Scientist: The target is a bacterial DUF6935 domain-containing protein: MDTTPRTETFTFNALPKNLAEMKALPEASLNTPHKTAALCVAALCNINNDLNATWEMLEYLNGPTQWSQSQKELVNRRLLKSKDNKSYITYAFFDGATPANSYTPTMPYTIKVTSDKNSFSEDGGYKWAKVYLHSGGADSPAPITMRYKESTGRWFVTNVMIALTDIRTPADKDPWK

The starting antibody Fv, numbered sequentially along each chain, is: VH: QVQLQQSGPGLVKPSGTLSLTCAVSGASITDSNYLSWVRQSPGRGLEWIGGINIFGFTNYSPSLKSRVTMSVDQPKNQFSLHLTSVTAADTAVYYCARRRQGESYWGQGTLVTVSS VL: DIQLTQSPSSLSVSVGDRVTITCRASQAIENYFAWYQQKPGKAPKLLLYAASNLASGVPSRFSGSGSGTDFTLTISSLQPEDFATYYCQHKFMKHFFGGGTKVEIK

Co-folded model of the target and the binder:
Amino acid sequence: MDTTPRTETFTFNALPKNLAEMKALPEASLNTPHKTAALCVAALCNINNDLNATWEMLEYLNGPTQWSQSQKELVNRRLLKSKDNKSYITYAFFDGATPANSYTPTMPYTIKVTSDKNSFSEDGGYKWAKVYLHSGGADSPAPITMRYKESTGRWFVTNVMIALTDIRTPADKDPWK
Amino acid sequence: QVQLQQSGPGLVKPSGTLSLTCAVSGASITDSNYLSWVRQSPGRGLEWIGGINIFGFTNYSPSLKSRVTMSVDQPKNQFSLHLTSVTAADTAVYYCARRRQGESYWGQGTLVTVSS
Amino acid sequence: DIQLTQSPSSLSVSVGDRVTITCRASQAIENYFAWYQQKPGKAPKLLLYAASNLASGVPSRFSGSGSGTDFTLTISSLQPEDFATYYCQHKFMKHFFGGGTKVEIK
Repeated sequence: MDTTPRTETFTFNALPKNLAEMKALPEASLNTPHKTAALCVAALCNINNDLNATWEMLEYLNGPTQWSQSQKELVNRRLLKSKDNKSYITYAFFDGATPANSYTPTMPYTIKVTSDKNSFSEDGGYKWAKVYLHSGGADSPAPITMRYKESTGRWFVTNVMIALTDIRTPADKDPWK
Repeated sequence: QVQLQQSGPGLVKPSGTLSLTCAVSGASITDSNYLSWVRQSPGRGLEWIGGINIFGFTNYSPSLKSRVTMSVDQPKNQFSLHLTSVTAADTAVYYCARRRQGESYWGQGTLVTVSS
Repeated sequence: DIQLTQSPSSLSVSVGDRVTITCRASQAIENYFAWYQQKPGKAPKLLLYAASNLASGVPSRFSGSGSGTDFTLTISSLQPEDFATYYCQHKFMKHFFGGGTKVEIK
């Protein structure tokens, strides 16, 4: 387990549309919290295309203890076109995406994930990580929290909700533009 | 017009608890991206204390983390700061702040004095 | 911990002057950087966020630049309402403020 402060950069020519495609990616090893965070963003980008396939990917990333029903409902409410319709947030974490260009990333899709000296901790007999996503639409980096499974050496997402709340409205959805 | 109105005692005894409340008017607190508290002492600059979002997730200044709690009261459209075990070093003007869509709204400030 | 050092701590200037205030981080940091203006007895006012973006309602004479360890606030032609104290802030995991720069009339 490497706790050295760093930024890992991940590039995708195409985002995974289902779990089989996700598992074919080298990041699917989940052996750093950075890899798991990047895949979590990539999976969420598919939510309005195929809700069931997206949740199969998220369940792979959430690990043996799944998120609560209320956490799942908050994700769906925030991002689904039929609900709050804020799925632009998921694209906001890729390089080149800003409010001015309606969060259109520079291709290929590139995402940076940062850990610092305080990102790794132990509590309650478990190892935890808090890593940070970057966005041209955020005032500060957005945390995503992880828990480590010792038997597999894998990191699993425990909470993504802060990352889904602090992104500026894109210019084309601003009624004053 | 969105306004933040602060309330709470301006005088706290050493080892007591500093408690402040920030009431939001002109908007629902549930529209807020981040709710925070900042303090400023004479001759010292601004110091971020911590923040909370509408889902209840907090982040606190490491130097204050052991003594700070924050909460949101959605029915009352308010959020609050509690700082325990205060000393004279906690004497400051305390500001609440609300961020929505990148815009910042600030309360009027409350001078809190820690004195016997 | 990352420290922010503002320089200068104070300036004596005239209306119309170009004003430059520098904020230096003790280590290379991300560009989550804000600038605030504060007048006596008032709450701070956000001027710039993400190093170079003007906040709503801020005049175009204010600009920001920088990355890594060095960040700069510039007022291209100082106006009478610009006499104030200015603070930088880095908003990462910890939301550190600089020590402030007081801009006074000469």

All structures and outcomes here are computed, not measured by experiment.

The first trial changes heavy-chain N to D at position 53 and light-chain K to H at position 91. Beneficial, detrimental or neutral?

Colleague: Detrimental, by prediction. Heavy-chain N53 only grazes target I162 and T165, while light-chain K91 forms a salt bridge with target D139. The variant has no reliable pose, and neither mutation can be singled out.

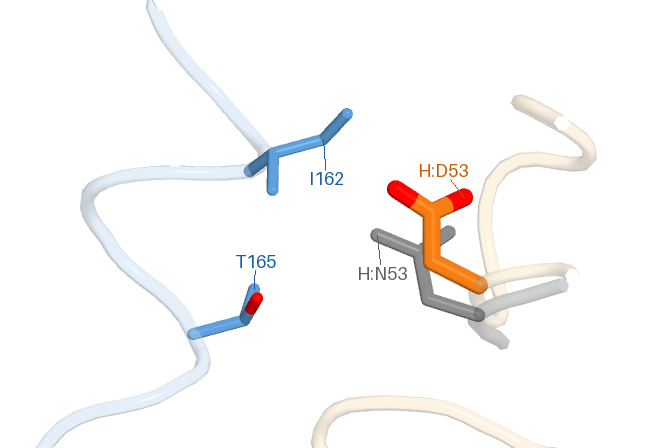
Heavy-chain N to D at position 53, overlaid on the earlier pose near target I162 and T165, with the old side chain gray, the new orange and target residues blue. In every panel, a dashed line is a polar contact in that particular model; the text follows the consensus of the predictions, so the two can differ.

Scientist: Does heavy-chain R to W at position 99, with light-chain I to V at position 29, weaken or strengthen binding?

Colleague: It weakens predicted binding. Heavy-chain R99 forms salt bridges with target D139 and D166, whereas light-chain I29 makes no consistent contact. Tryptophan cannot pair with those acids, a plausible cause, but the mutations come together and the new pose is uncertain.

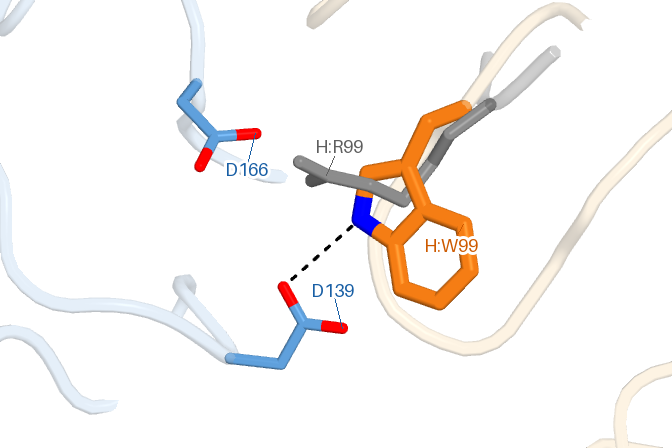
Heavy-chain R to W at position 99, with target D139 and D166.

Scientist: Light-chain Y to I at position 32 and Y to W at position 49: tighter, looser or the same?

Colleague: Much looser, as modelled. Light-chain Y32 hydrogen-bonds to target H134 and the S135 backbone, and rests against H134, D139, S140 and P141. Light-chain Y49 lies against target R168. Both sites change, and no trustworthy pose emerges.

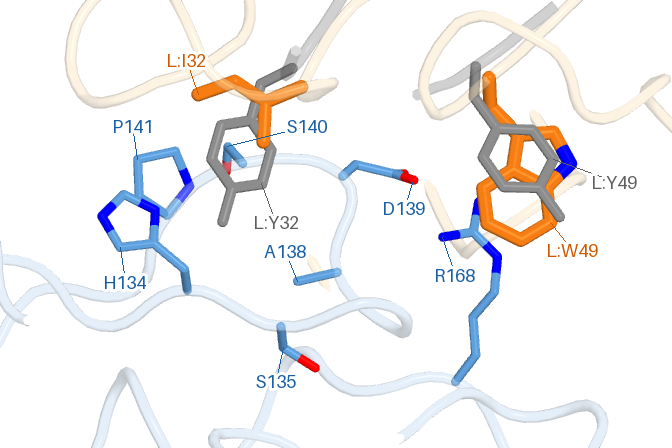
Light-chain Y to I at position 32 and Y to W at position 49, overlaid on the earlier pose near target H134, P141 and R168.

Scientist: What's the verdict on light-chain K to N at position 91?

Colleague: Very unfavourable, with far weaker predicted binding. Lysine pairs with target D139, while the shorter, neutral asparagine leaves the pose unresolved. Losing that pairing may contribute, though this doesn't establish that the position needs a charge.

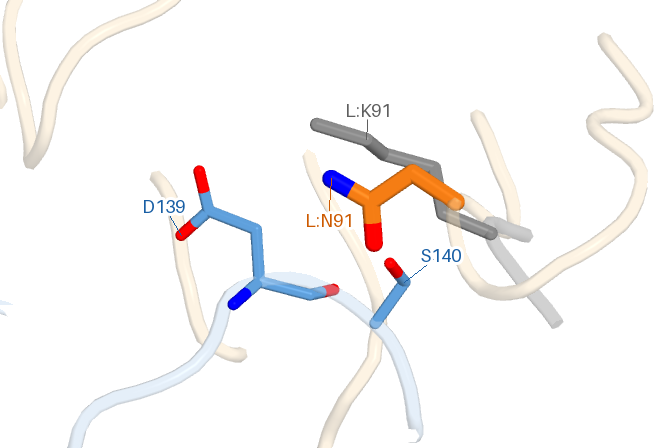
Light-chain K to N at position 91, overlaid on the earlier pose near target D139 and S140.

Scientist: Would you expect light-chain Y to V at position 32 to loosen the hold?

Colleague: Yes, it is predicted to loosen greatly. Valine has neither tyrosine's broad ring for covering target D139 to P141 nor a hydroxyl for hydrogen bonding. That probably explains why the variant has no dependable pose.

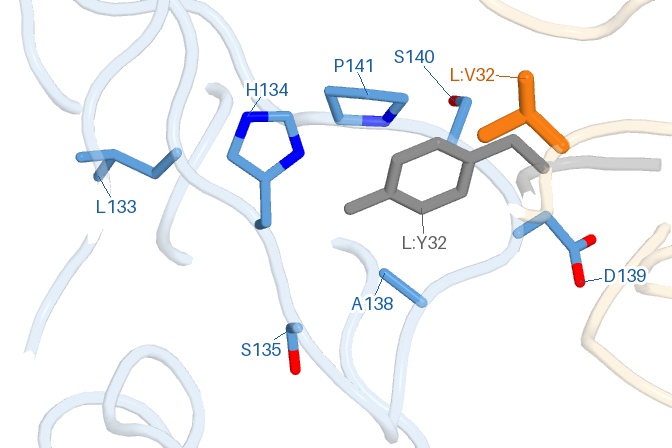
Light-chain Y to V at position 32, with target H134, S135 and D139 to P141.

Scientist: Does light-chain Y to D at position 32, with K to M at position 94, strengthen or weaken the complex?

Colleague: It weakens the modelled complex considerably. Light-chain K94 merely brushes target N118, so the tyrosine is the likelier loss. Aspartate would also put negative charge near target D139, although the pose is too uncertain to confirm repulsion.

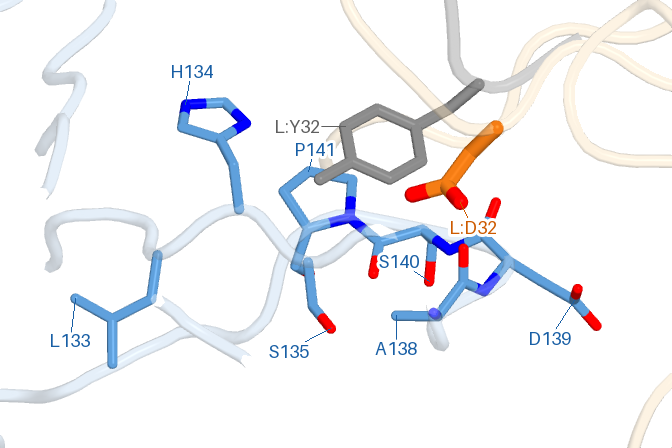
Light-chain Y to D at position 32, overlaid on the earlier pose near target H134, S135 and D139 to P141.

Scientist: How would you label heavy-chain I to P at position 54?

Colleague: Strongly beneficial in the predictions, and it becomes the working design. Neither residue touches the target consistently, so contacts don't explain the gain. Proline restricts the backbone and may hold CDR-H2 in a useful shape.

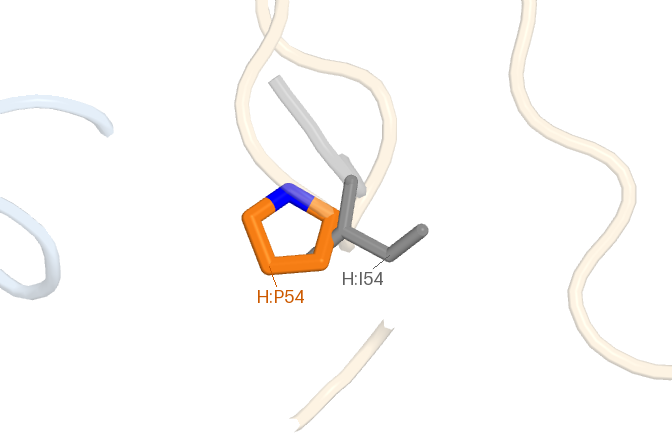
Heavy-chain I to P at position 54, with no target residue close enough to draw.

Scientist: Does heavy-chain N to Y at position 53, with light-chain M to I at position 93, weaken or strengthen binding?

Colleague: It strengthens predicted binding, and both mutations join the working design. Heavy-chain position 53 trades hydrogen bonds to target T165 and the M161 backbone for packing against P143 and I162, nonpolar surfaces that suit a ring. Light-chain position 93 keeps target D116 and Y132 but loses T114. The pose also shifts, moving heavy-chain F55 from target L74 and T165 onto M161 and I162, so credit is hard to assign.

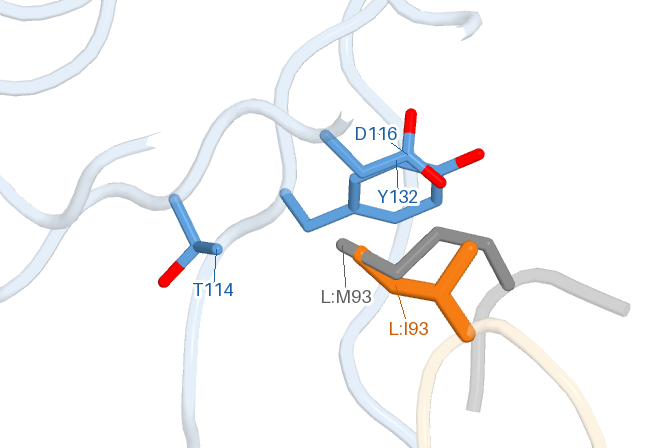
Light-chain M to I at position 93, with target T114, D116 and Y132.

Scientist: Your verdict on heavy-chain G to S at position 102 and light-chain Y to P at position 32?

Colleague: Much looser binding is predicted. The heavy-chain G102 backbone hydrogen-bonds to target R168, and light-chain Y32 still grips the stretch from target H134 to P141. The variant can't be placed with confidence. Losing the tyrosine could suffice, leaving serine's effect unknown.

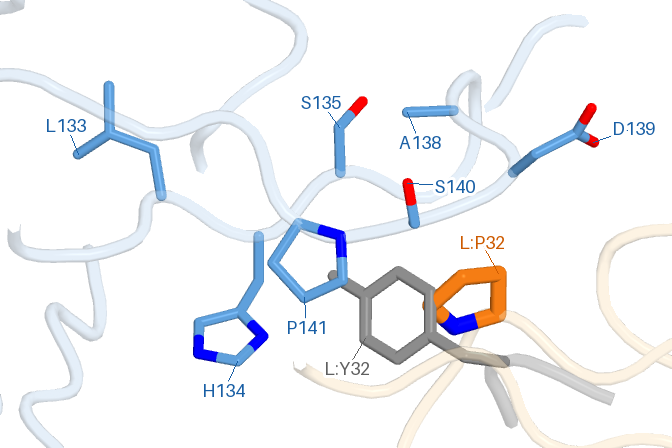
Light-chain Y to P at position 32, with target H134, S135 and D139 to P141.

Scientist: What about light-chain Y to N at position 32?

Colleague: Very unfavourable for computed binding. Asparagine hydrogen-bonds to the target D139 backbone and touches P141, but loses H134 and S135. Light-chain K91 gains packing against target D139, while heavy-chain R99 loses its salt bridge there. Polarity alone apparently cannot replace tyrosine's reach.

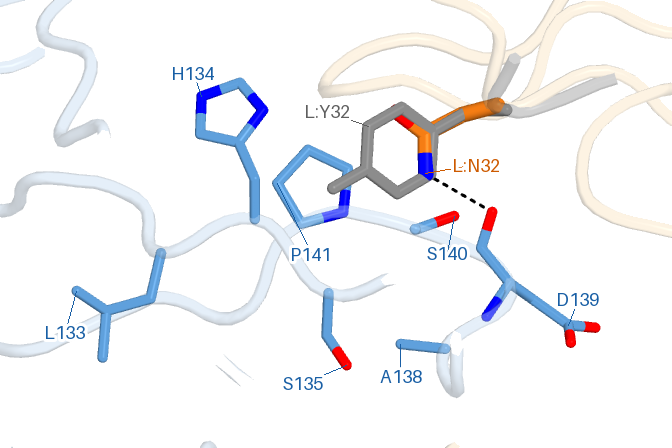
Light-chain Y to N at position 32, with target H134, S135 and D139 to P141.

Scientist: Would light-chain Y to I at position 32, by itself, loosen the hold?

Colleague: Yes, sharply, in the predictions, with no reliable pose. Isoleucine is hydrophobic but lacks the flat face and hydroxyl that tyrosine presents to target H134, S135 and P141. Nonpolar bulk seems insufficient too.

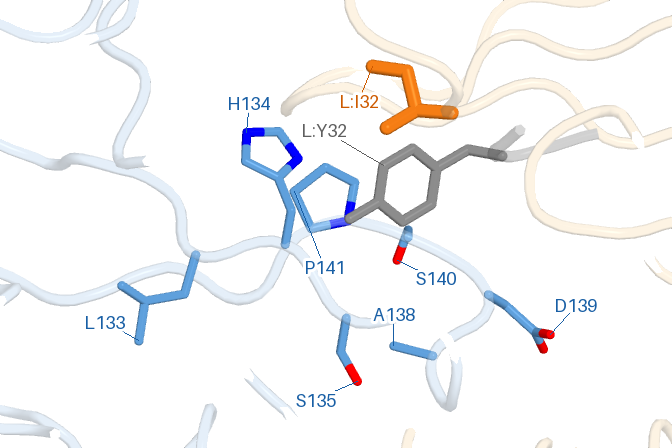
Light-chain Y to I at position 32, with target H134, S135 and D139 to P141.

Scientist: Does heavy-chain N to D at position 33, with P to V at position 54, strengthen or weaken the complex?

Colleague: It weakens the predicted complex. In the working design, heavy-chain N33 hydrogen-bonds to target T165 and touches D166, and heavy-chain P54 now meets target I162. Neither replacement makes a lasting contact. Heavy-chain R99 loses its salt bridge to target D139, while heavy-chain D31 pairs with target R77 and R78, suggesting a displaced binder. Charge repulsion or a more flexible loop could be responsible.

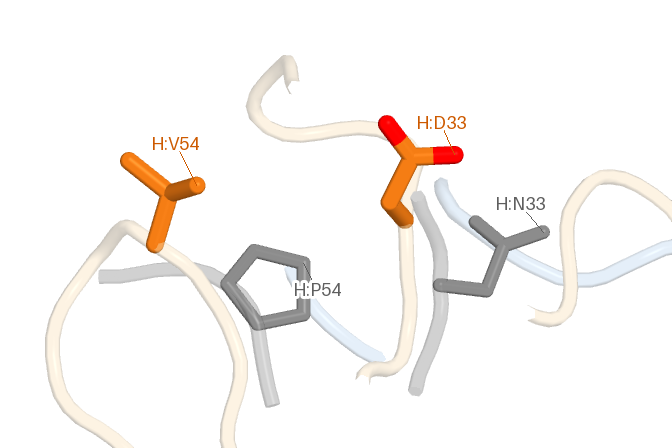
Heavy-chain N to D at position 33 and P to V at position 54, with the old binder overlaid on the new pose and no target residue close enough to draw.

Scientist: Heavy-chain Y to F at position 53 and F to Y at position 55: beneficial, detrimental or neutral?

Colleague: Predicted to be detrimental. Position 53 still meets target P143 and I162, and position 55 still meets target N159, M161 and I162. One ring loses a hydroxyl and the other gains one, but the unchanged contacts don't explain the decline.

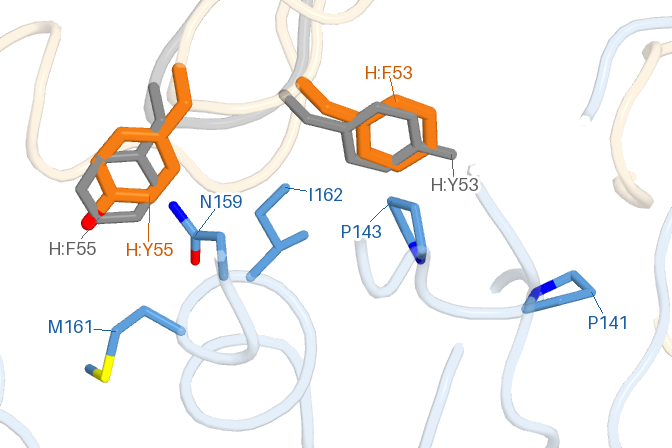
Heavy-chain Y to F at position 53 and F to Y at position 55, with target P143, N159, M161 and I162.

Scientist: Does heavy-chain Y to L at position 53, with light-chain I to M at position 93, weaken or strengthen binding?

Colleague: It greatly weakens predicted binding, leaving the pose uncertain. Heavy-chain Y53 covers target P143 and I162, and light-chain I93 touches target D116 and Y132. Methionine reached those same residues earlier, so I suspect the lost ring, though it isn't tested separately.

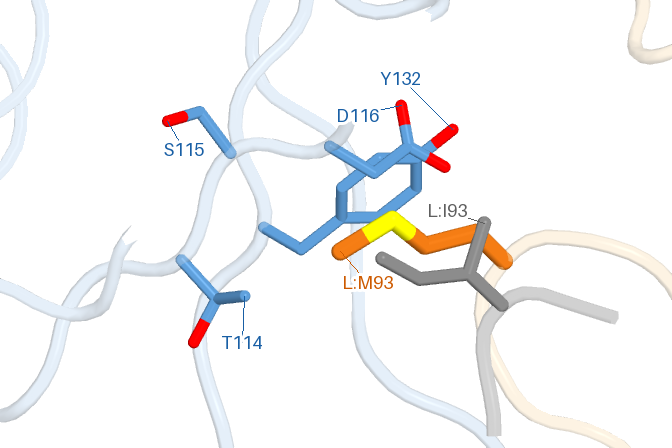
Light-chain I to M at position 93, with target T114, D116 and Y132.

Scientist: Heavy-chain F to L at position 57 and light-chain K to L at position 91: tighter, looser or the same?

Colleague: Tighter, as modelled, and both are carried forward. Heavy-chain L57 keeps target T145 and I162 and adds K130 and P143, perhaps because its branched shape fits better. Light-chain L91 gives up the salt bridge to target D139 and a backbone hydrogen bond to S140, only skimming that loop. The heavy-chain G102 backbone switches from target R168 to D139, and heavy-chain R99 loses its salt bridge to target D166. Neither mutation is isolated, but the lysine is evidently dispensable here.

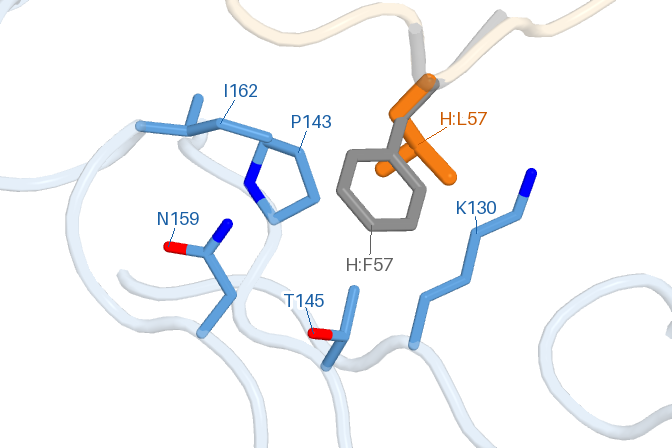
Heavy-chain F to L at position 57, with target K130, P143, T145 and I162.

Scientist: Which design is best overall?

Colleague: That one, with a confidently modelled interface and far better predicted binding than the start: VH: QVQLQQSGPGLVKPSGTLSLTCAVSGASITDSNYLSWVRQSPGRGLEWIGGIYPFGLTNYSPSLKSRVTMSVDQPKNQFSLHLTSVTAADTAVYYCARRRQGESYWGQGTLVTVSS VL: DIQLTQSPSSLSVSVGDRVTITCRASQAIENYFAWYQQKPGKAPKLLLYAASNLASGVPSRFSGSGSGTDFTLTISSLQPEDFATYYCQHLFIKHFFGGGTKVEIK

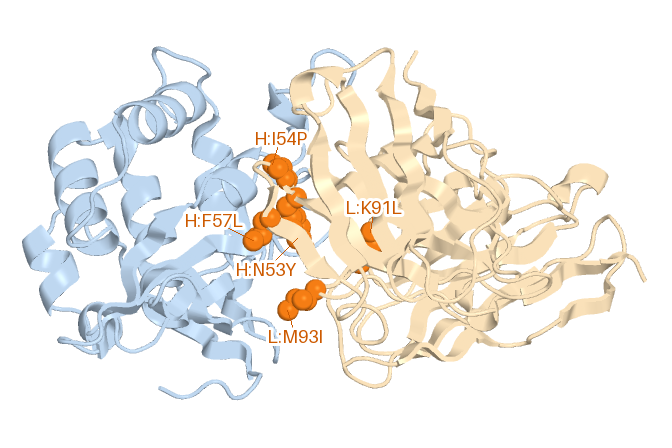
The whole final complex, with the target pale blue, the binder pale orange and side chains that differ from the start as orange spheres.

Scientist: So what does this target want from a binder?

Colleague: The predictions favor tyrosine at light-chain position 32, offering both a ring and hydrogen bonding to target H134, S135 and D139 to P141. They favor a positive heavy-chain R99 against target D139, and a neutral heavy-chain N33 beside target D166.

Around target P143, M161 and I162, they favor largely nonpolar packing from heavy-chain Y53, F55 and L57, with P54 possibly stiffening the loop. Light-chain F92 and I93 cover target H134, P141 and Y132, while light-chain Y49 meets target R168 and light-chain K94 pairs with target D116.

They argue against smaller replacements for light-chain Y32 and against asparagine at light-chain position 91, where leucine is accommodated. More tentatively, since the evidence comes from paired mutations, avoid aspartate at heavy-chain position 33 or 53, replacing heavy-chain R99, or exchanging the aromatic residues at heavy-chain positions 53 and 55.